# Shaping a minibinder for the protease Prp

The target is Prp, a ribosomal processing cysteine protease; the sequence used here may cover just one domain.

Target sequence: MIQATFSYQGDLITSIEVVGHADSGPYGYDIVCSAVTALVFATVNSMEALLAYQPIIDQADPDEGGYFYATLEQEALDDKQVQLLFNHLKQGLESIEEQYGEFIQVNNRA

Its binding site is mostly helical, mixing small alanines with larger hydrophobic and polar side chains. A 92-residue minibinder faces it with its second, third and fourth helices.

Starting binder sequence: SIEEKLEIIEELEKIADEALEELDEEDVEDRKLAEIARMLLEEMREDPNNSVAPAYMVEGILAMLAMKHSKDPIEVMERVMKYIDKFLILNQ

Predicted structure:
């Protein structure tokens, strides 16, 4: 099961952590895992590509998988466009969880 | 309407086909992702009113492929986001 965790400072998302996107899983898990990983990657890299901001990233080596973490620096926390991208990601992952809840869980941590 | 949703799906299918054309044979994993996007788009075509999750999944795949392989990634990403946002609004 993929575990996607959003952390908060007040109402502002500060980070996304994704755990458990390894390649070994039943049919359907590979599809959901690949799509979740792509959405997280696209969202985080859009901050650099569209907003000229690069969050702090910690991830497993490409051939190991299973861990991705991105966190905002304090100066970017209340940027409306950065928060829009993170909230779009959150809504997307929650929608995927609603349909594919056997493969993904979205968690919120204050 | 269903017709508006099907038109959006068709535009996303064109973007997926563009992504496949930009990949080499050695891009095995990214070709697999592009094929997953096409499969998800077919699922969306079969049930457009209940396709919010597949729409987000397609968004992620096509945006990621554009960032890695497109000659104009920002243009492709903006088209993907525009069509996905329109599709999501129609499913509210």
């Amino acid at each position: 099961m993929i575990q996607a965790t959003f952390s908060y400072q007040g109402d502002l998302i500060t980070s996304i952590e994704v755990v458990g996107h390894a390649d070994s899983g039943p049919y359907g898990y590979d599809i959901v895992c690949s799509a979740v990983t792509a959405l997280v990657f696209a969202t985080v890299n859009s901050m650099e590509a569209l907003l000229a901001y690069q969050p702090i990233i910690d991830q497993a080596d490409p051939d190991e998988g299973g861990y991705f973490y991105a966190t905002l620096e304090q100066e970017a926390l209340d940027d409306k466009q950065v928060q829009l991208l993170f909230n779009h990601l959150k809504q997307g992952l929650e929608s995927i969880e609603e349909q594919y809840g056997e493969f993904i869980q979205v968690n919120n941590r204050a | 309407s269903i017709e508006e949703k099907l038109e959006i799906i068709e535009e996303l299918e064109k973007i997926a086909d563009e992504a496949l054309e930009e990949l080499d044979e050695e891009d095995v994993e990214d070709r697999k992702l592009a094929e997953i996007a096409r499969m998800l788009l077919e699922e969306m075509r079969e049930d457009p009113n209940n396709s919010v999750a597949p729409a987000y999944m397609v968004e992620g795949i096509l945006a990621m492929l554009a960032m890695k392989h497109s000659k104009d990634p920002i243009e492709v990403m903006e088209r993907v986001m525009k069509y996905i946002d329109k599709f999501l609004i129609l499913n509210q």

Every structure and outcome here reflects a computer model's reading of the interface, with nothing measured at the bench. All changes are made to the binder, and each design is compared with the working design, the best one so far.

## 1. Position 57

Problem: Binder Met57 rests against the target's Val32, Ala35, Ile96 and Tyr100. What happens on changing methionine 57 to tryptophan?

Solution: The change is predicted to be severely damaging, leaving no reliable placement for the binder. A flexible methionine probably fits this hydrophobic recess in a way that a rigid double ring cannot. Met57 stays.

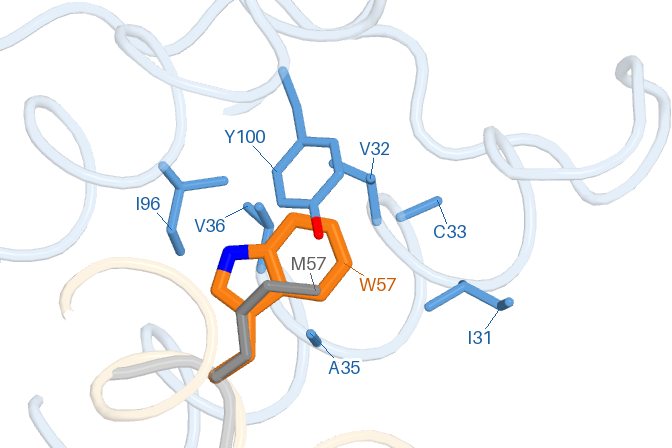
Methionine 57 to tryptophan, overlaid on the earlier pose, with the old side chain gray, the new one orange, and target residues including Val32, Ala35, Ile96 and Tyr100 blue. Dashes in these pictures mark polar contacts in a single prediction; the discussion ignores those that don't recur across predictions.

## 2. Positions 52, 54 and 85

Problem: Binder Val52, Pro54 and Asp85 only graze target Ser95, Gln99 and His88, respectively. What follows from changing valine 52 to proline, proline 54 to lysine and aspartate 85 to glutamate?

Solution: Together they are predicted to be advantageous, and all three enter the working design. Lys54 brushes target Gln99 and Tyr100, while the other two make no lasting contact. These contacts do not explain the gain, though moving the proline earlier may suit the start of the third helix.

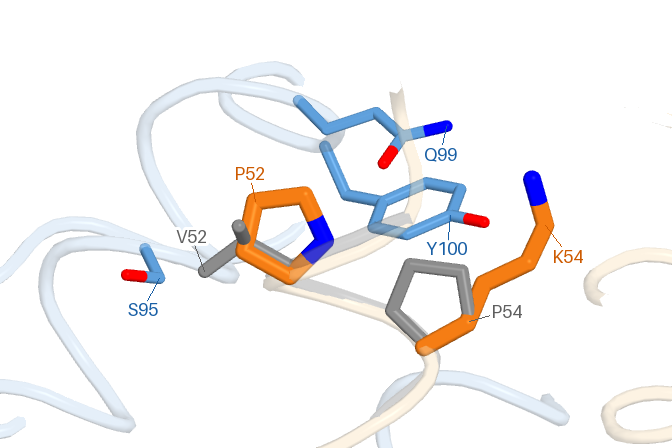
Proline 54 to lysine and valine 52 to proline, beside target Ser95, Gln99 and Tyr100.

## 3. Positions 59 and 63

Problem: Binder Glu59 hydrogen-bonds to target His88, and binder Ala63 just reaches target Ala42. How does the design fare on changing glutamate 59 to tyrosine and alanine 63 to methionine?

Solution: This pair is predicted to be damaging and is dropped. Tyr59 lies against target Leu39 and His88 without the hydrogen bond, while Met63 only skims target Ala42 and Ser46. The lost bond is a plausible cause, but neither change is tested alone.

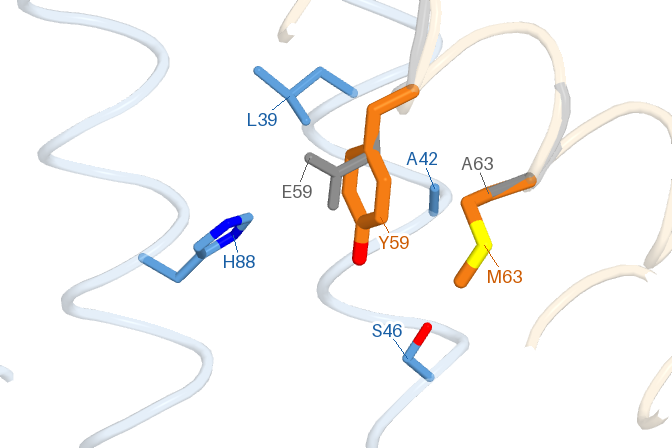
Glutamate 59 to tyrosine and alanine 63 to methionine, with target Leu39, Ala42, Ser46 and His88.

## 4. Positions 32 and 53

Problem: Binder Lys32 has no consistent partner, whereas Ala53 nestles against target Ile96, Gln99 and Tyr100. What comes of changing lysine 32 to isoleucine and alanine 53 to leucine?

Solution: Predicted to be highly damaging, the changes yield no dependable complex and are discarded. Leucine is the likelier culprit, since it adds branched bulk where a methyl group already meets the target.

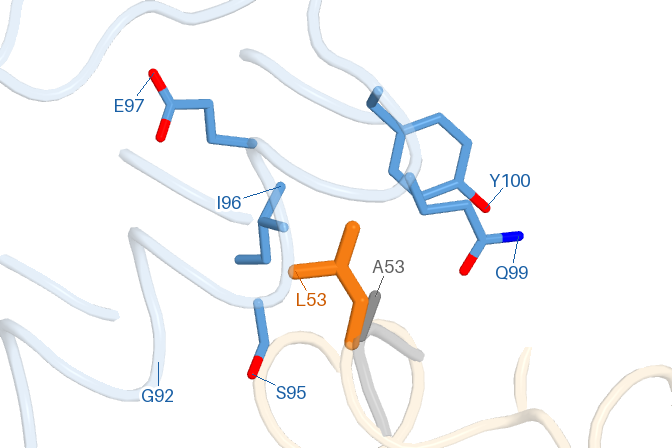
Alanine 53 to leucine, overlaid on the earlier pose near target Ile96, Gln99 and Tyr100.

## 5. Positions 60 and 64

Problem: Binder Gly60 lightly contacts target Ala38, Leu39 and Ala42, and binder Met64 leans on that same Ala38. What if we change glycine 60 to methionine and methionine 64 to tryptophan?

Solution: The result is predicted to be severely damaging, with no trustworthy bound arrangement, so neither is kept. Glycine may let the helices approach closely, although either larger residue could force them apart.

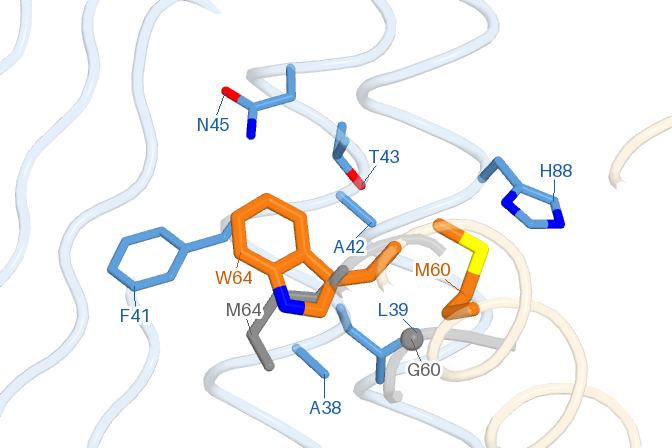
Glycine 60 to methionine and methionine 64 to tryptophan, facing target Ala38, Leu39, Phe41 and Ala42.

## 6. Positions 32, 56 and 59

Problem: Binder Tyr56 lies across target His88, Gln91, Gly92 and Ser95; binder Glu59 bonds to the histidine, and Lys32 lacks a steady contact. What is the effect of lysine 32 to glutamate, tyrosine 56 to alanine and glutamate 59 to phenylalanine?

Solution: The trio is predicted to be very damaging and is set aside. The binder's position becomes uncertain, perhaps because a broad aromatic contact and a hydrogen bond disappear at once.

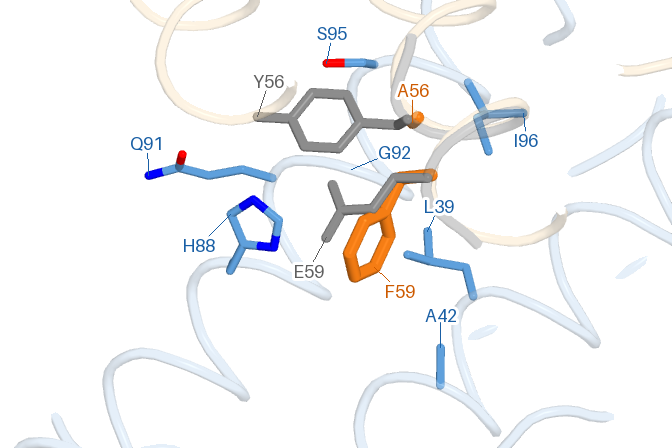
Tyrosine 56 to alanine and glutamate 59 to phenylalanine, near target His88, Gln91, Gly92 and Ser95.

## 7. Positions 59, 67 and 78

Problem: Binder Glu59 pairs with target His88, Met67 covers target Ala42, Asn45 and Ser46, and binder Glu78 has no regular partner. How do glutamate 59 to histidine, methionine 67 to tryptophan and glutamate 78 to tyrosine perform?

Solution: The combination is predicted to be strongly damaging, so the working design stands. His59 hardly reaches target His88, Trp67 meets target Asn45 and Ala49, and Tyr78 remains unengaged. Losing the hydrogen bond may again matter, as may tryptophan's different footprint.

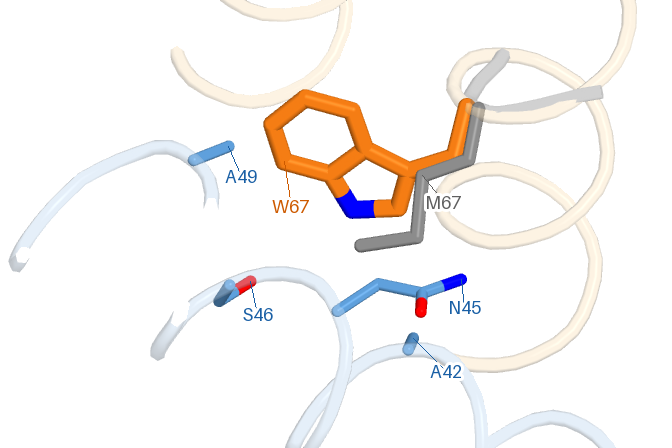
Methionine 67 to tryptophan, with target Ala42, Asn45, Ser46 and Ala49.

## 8. Positions 39 and 57

Problem: Binder Met39 and Met57 both touch target Ile31, and the latter also meets target Val32, Ala35, Ile96 and Tyr100. What results from methionine 39 to valine and methionine 57 to arginine?

Solution: This design is predicted to be severely damaging and is abandoned, as no convincing complex emerges. Burying arginine's charge among hydrophobic groups is probably costly, though the valine may contribute.

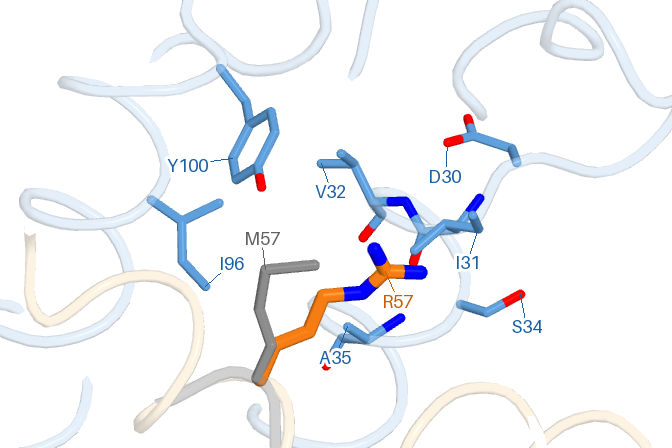
Methionine 57 to arginine, overlaid on the earlier pose among target Ile31, Val32, Ala35, Ile96 and Tyr100.

## 9. Position 36

Problem: Binder Ile36, on the second helix, sits against target Ile31. What does changing isoleucine 36 to phenylalanine do?

Solution: It is predicted to be advantageous, and Phe36 joins the working design. The ring spans target Ile31, Val32 and Ala35, and this wider hydrophobic coverage likely explains the gain. Elsewhere, binder Leu33 picks up target Ile31 and binder Glu78 reaches target Leu50, while binder Met39 and Met57 lose target Ile31 and Val32, respectively.

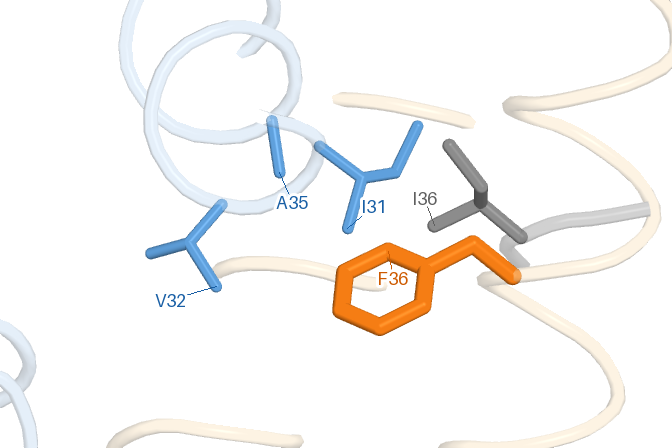
Isoleucine 36 to phenylalanine, beside target Ile31, Val32 and Ala35.

## 10. Positions 36 and 61

Problem: Binder Phe36 covers target Ile31, Val32 and Ala35, sharing the alanine with binder Ile61. What happens with phenylalanine 36 to tyrosine and isoleucine 61 to proline?

Solution: The pair is predicted to be damaging and is not retained. Tyr36 hydrogen-bonds to target Asp30 and touches Ile31 and Ser34, leaving Val32 and Ala35. Pro61 meets target Ala35 and Ala38. The hydroxyl may draw the ring off its hydrophobic patch, or proline may strain the third helix.

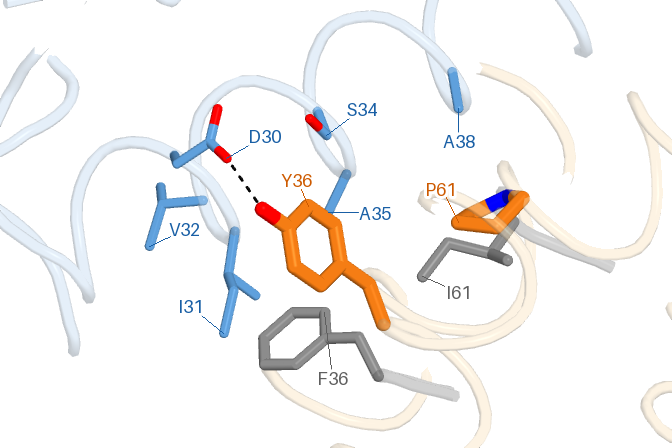
Phenylalanine 36 to tyrosine and isoleucine 61 to proline, near target Asp30, Ile31, Ser34, Ala35 and Ala38.

## 11. Positions 60 and 63

Problem: Binder Gly60 skims target Ala38, Leu39 and Ala42, and binder Ala63 grazes the last of these. What should we expect from glycine 60 to phenylalanine and alanine 63 to methionine?

Solution: These changes are predicted to be highly damaging, and both are rejected. The binder has no clear placement. Because design 3 keeps its placement with Met63, suspicion falls mainly on the ring at position 60.

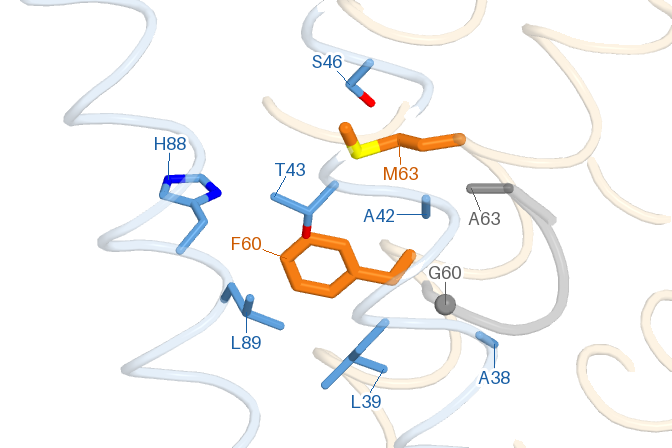
Glycine 60 to phenylalanine and alanine 63 to methionine, opposite target Ala38, Leu39, Ala42 and His88.

## 12. Position 33

Problem: Binder Leu33 contacts target Ile31 and Ser34. How does the interface respond to changing leucine 33 to phenylalanine?

Solution: The change is predicted to be strongly damaging, so Leu33 remains. Phe33 keeps both contacts and adds target Ala35, which binder Phe36 loses. Binder Tyr56 and Glu59 gain target Leu39, while binder Met67 leaves target Ser46. The two phenylalanines may compete for one patch, though the contacts hardly explain so large a setback.

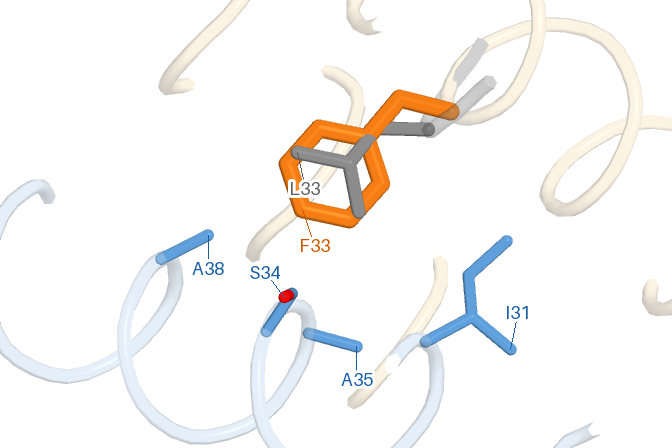
Leucine 33 to phenylalanine, with target Ile31, Ser34, Ala35 and Ala38.

## 13. Positions 64 and 67

Problem: Binder Met64 rests on target Ala38, and Met67 on target Ala42, Asn45 and Ser46. What follows from methionine 64 to tyrosine and methionine 67 to tyrosine?

Solution: The two tyrosines are predicted to be advantageous and are carried forward. Tyr64 contacts target Ala38 and Phe41, while Tyr67 lies on target Asn45 and Ala49 and hydrogen-bonds to Glu48. Binder Ile74 and Met77 gain target Leu50 and Asn45, respectively. Rings with polar tips seem to suit this mixed surface, though neither change earns the credit alone.

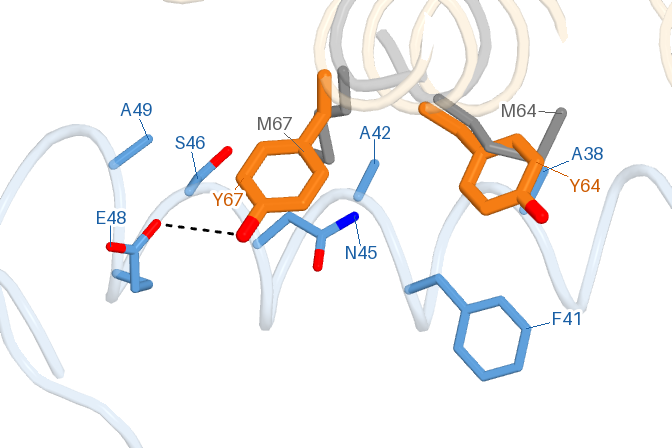
Methionine 64 to tyrosine and methionine 67 to tyrosine, along target Ala38, Phe41, Asn45, Glu48 and Ala49.

## 14. Position 60

Problem: Binder Gly60 makes only glancing contact with target Ala38, Leu39 and Ala42. What does glycine 60 to tryptophan do by itself?

Solution: It is predicted to be severely damaging, with no credible docking, and glycine stays. Alongside designs 5 and 11, this single change suggests that there is no room here for a large side chain.

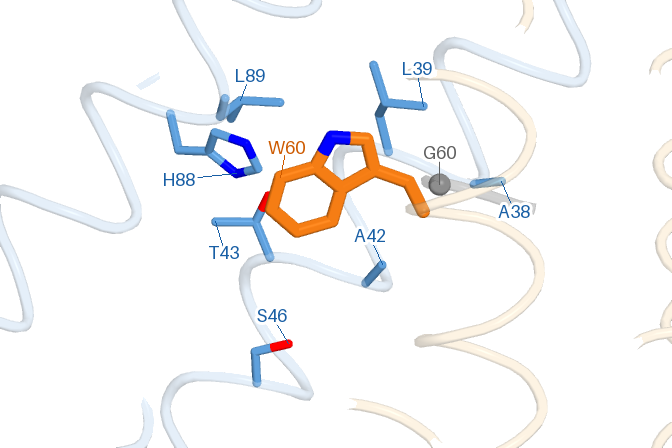
Glycine 60 to tryptophan, facing target Ala38, Leu39, Ala42 and His88.

## 15. Positions 53 and 54

Problem: Binder Ala53 meets target Ile96, Gln99 and Tyr100, and binder Lys54 brushes the latter two. What comes of alanine 53 to serine and lysine 54 to histidine?

Solution: The pair is predicted to be tolerated, faring about equally, so the working design is unchanged. Ser53 touches target Ile96 and hydrogen-bonds to Gln99; His54 rests on and hydrogen-bonds to target Tyr100. Binder Phe36 loses target Val32. The new bonds may merely repay the cost of taking polar groups out of water.

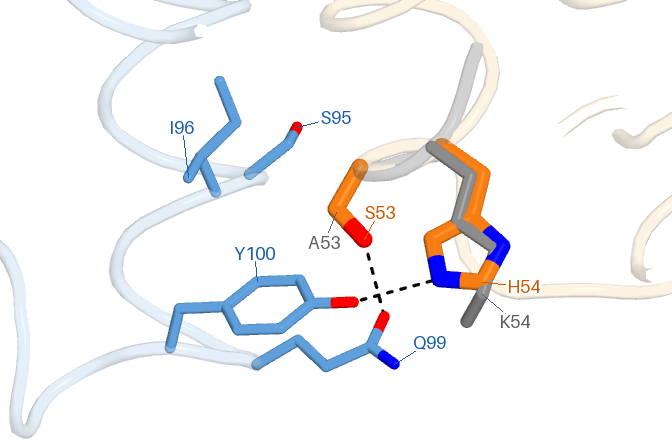
Alanine 53 to serine and lysine 54 to histidine, beside target Ile96, Gln99 and Tyr100.

## 16. Position 77

Problem: Binder Met77, on the fourth helix, lies against target Asn45, Ser46 and Ala49. What is the effect of methionine 77 to glutamine?

Solution: Glutamine is predicted to be damaging and is not adopted. It hydrogen-bonds to target Ser46 and the backbone of Ala42, but binder Tyr67 loses its bond to target Glu48, and binder Ile74 leaves target Leu50. Methionine's packing apparently supports its neighbors better than these polar links do.

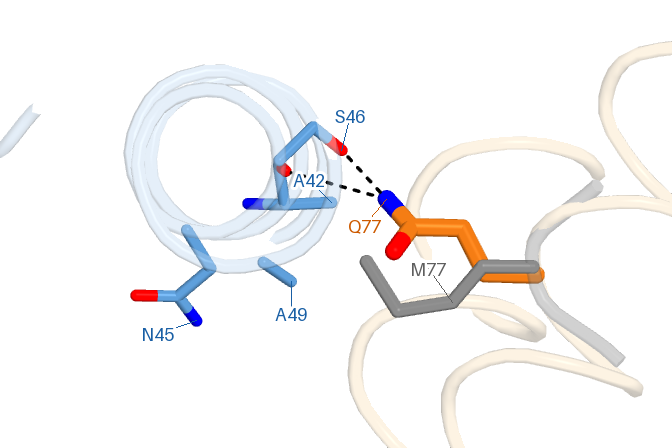
Methionine 77 to glutamine, near target Ala42, Asn45, Ser46 and Ala49.

## What Prp wants from a binder

The best overall is design 13, whose confidently modelled interface is predicted to be far better than the starting one. It carries Phe36, Pro52, Lys54, Tyr64, Tyr67 and Glu85.

Final binder sequence: SIEEKLEIIEELEKIADEALEELDEEDVEDRKLAEFARMLLEEMREDPNNSPAKAYMVEGILAYLAYKHSKDPIEVMERVMKYIEKFLILNQ

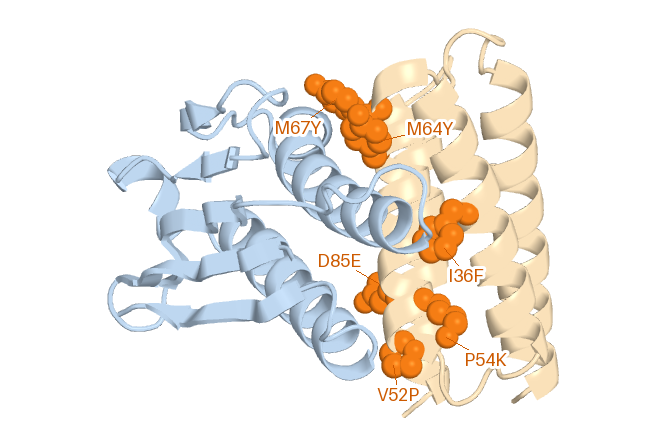
The whole final complex, with the target pale blue, the binder pale orange and side chains that differ from the start as orange spheres.

The predictions favor a closely fitting third helix. It keeps small residues at binder positions 53 (alanine or serine) and 60 (glycine), and a flexible, hydrophobic Met57 against target Ala35, Ile96 and Tyr100. Binder Tyr56 and Glu59 supply a ring and a hydrogen bond at target His88, while binder Tyr64 and Tyr67 reach target Phe41 and Glu48. The evidence for these four positions, and for position 53, comes from combined changes.

On the flanks, the predictions prefer binder Phe36 beside an aliphatic Leu33 over the patch around target Ile31, and a nonpolar binder Met77 near target Ala49. They disfavor bulk at binder position 60 and probably 53, tryptophan and probably charge at 57, a second phenylalanine at 33, and trading hydrophobic packing for hydrogen bonds at 77.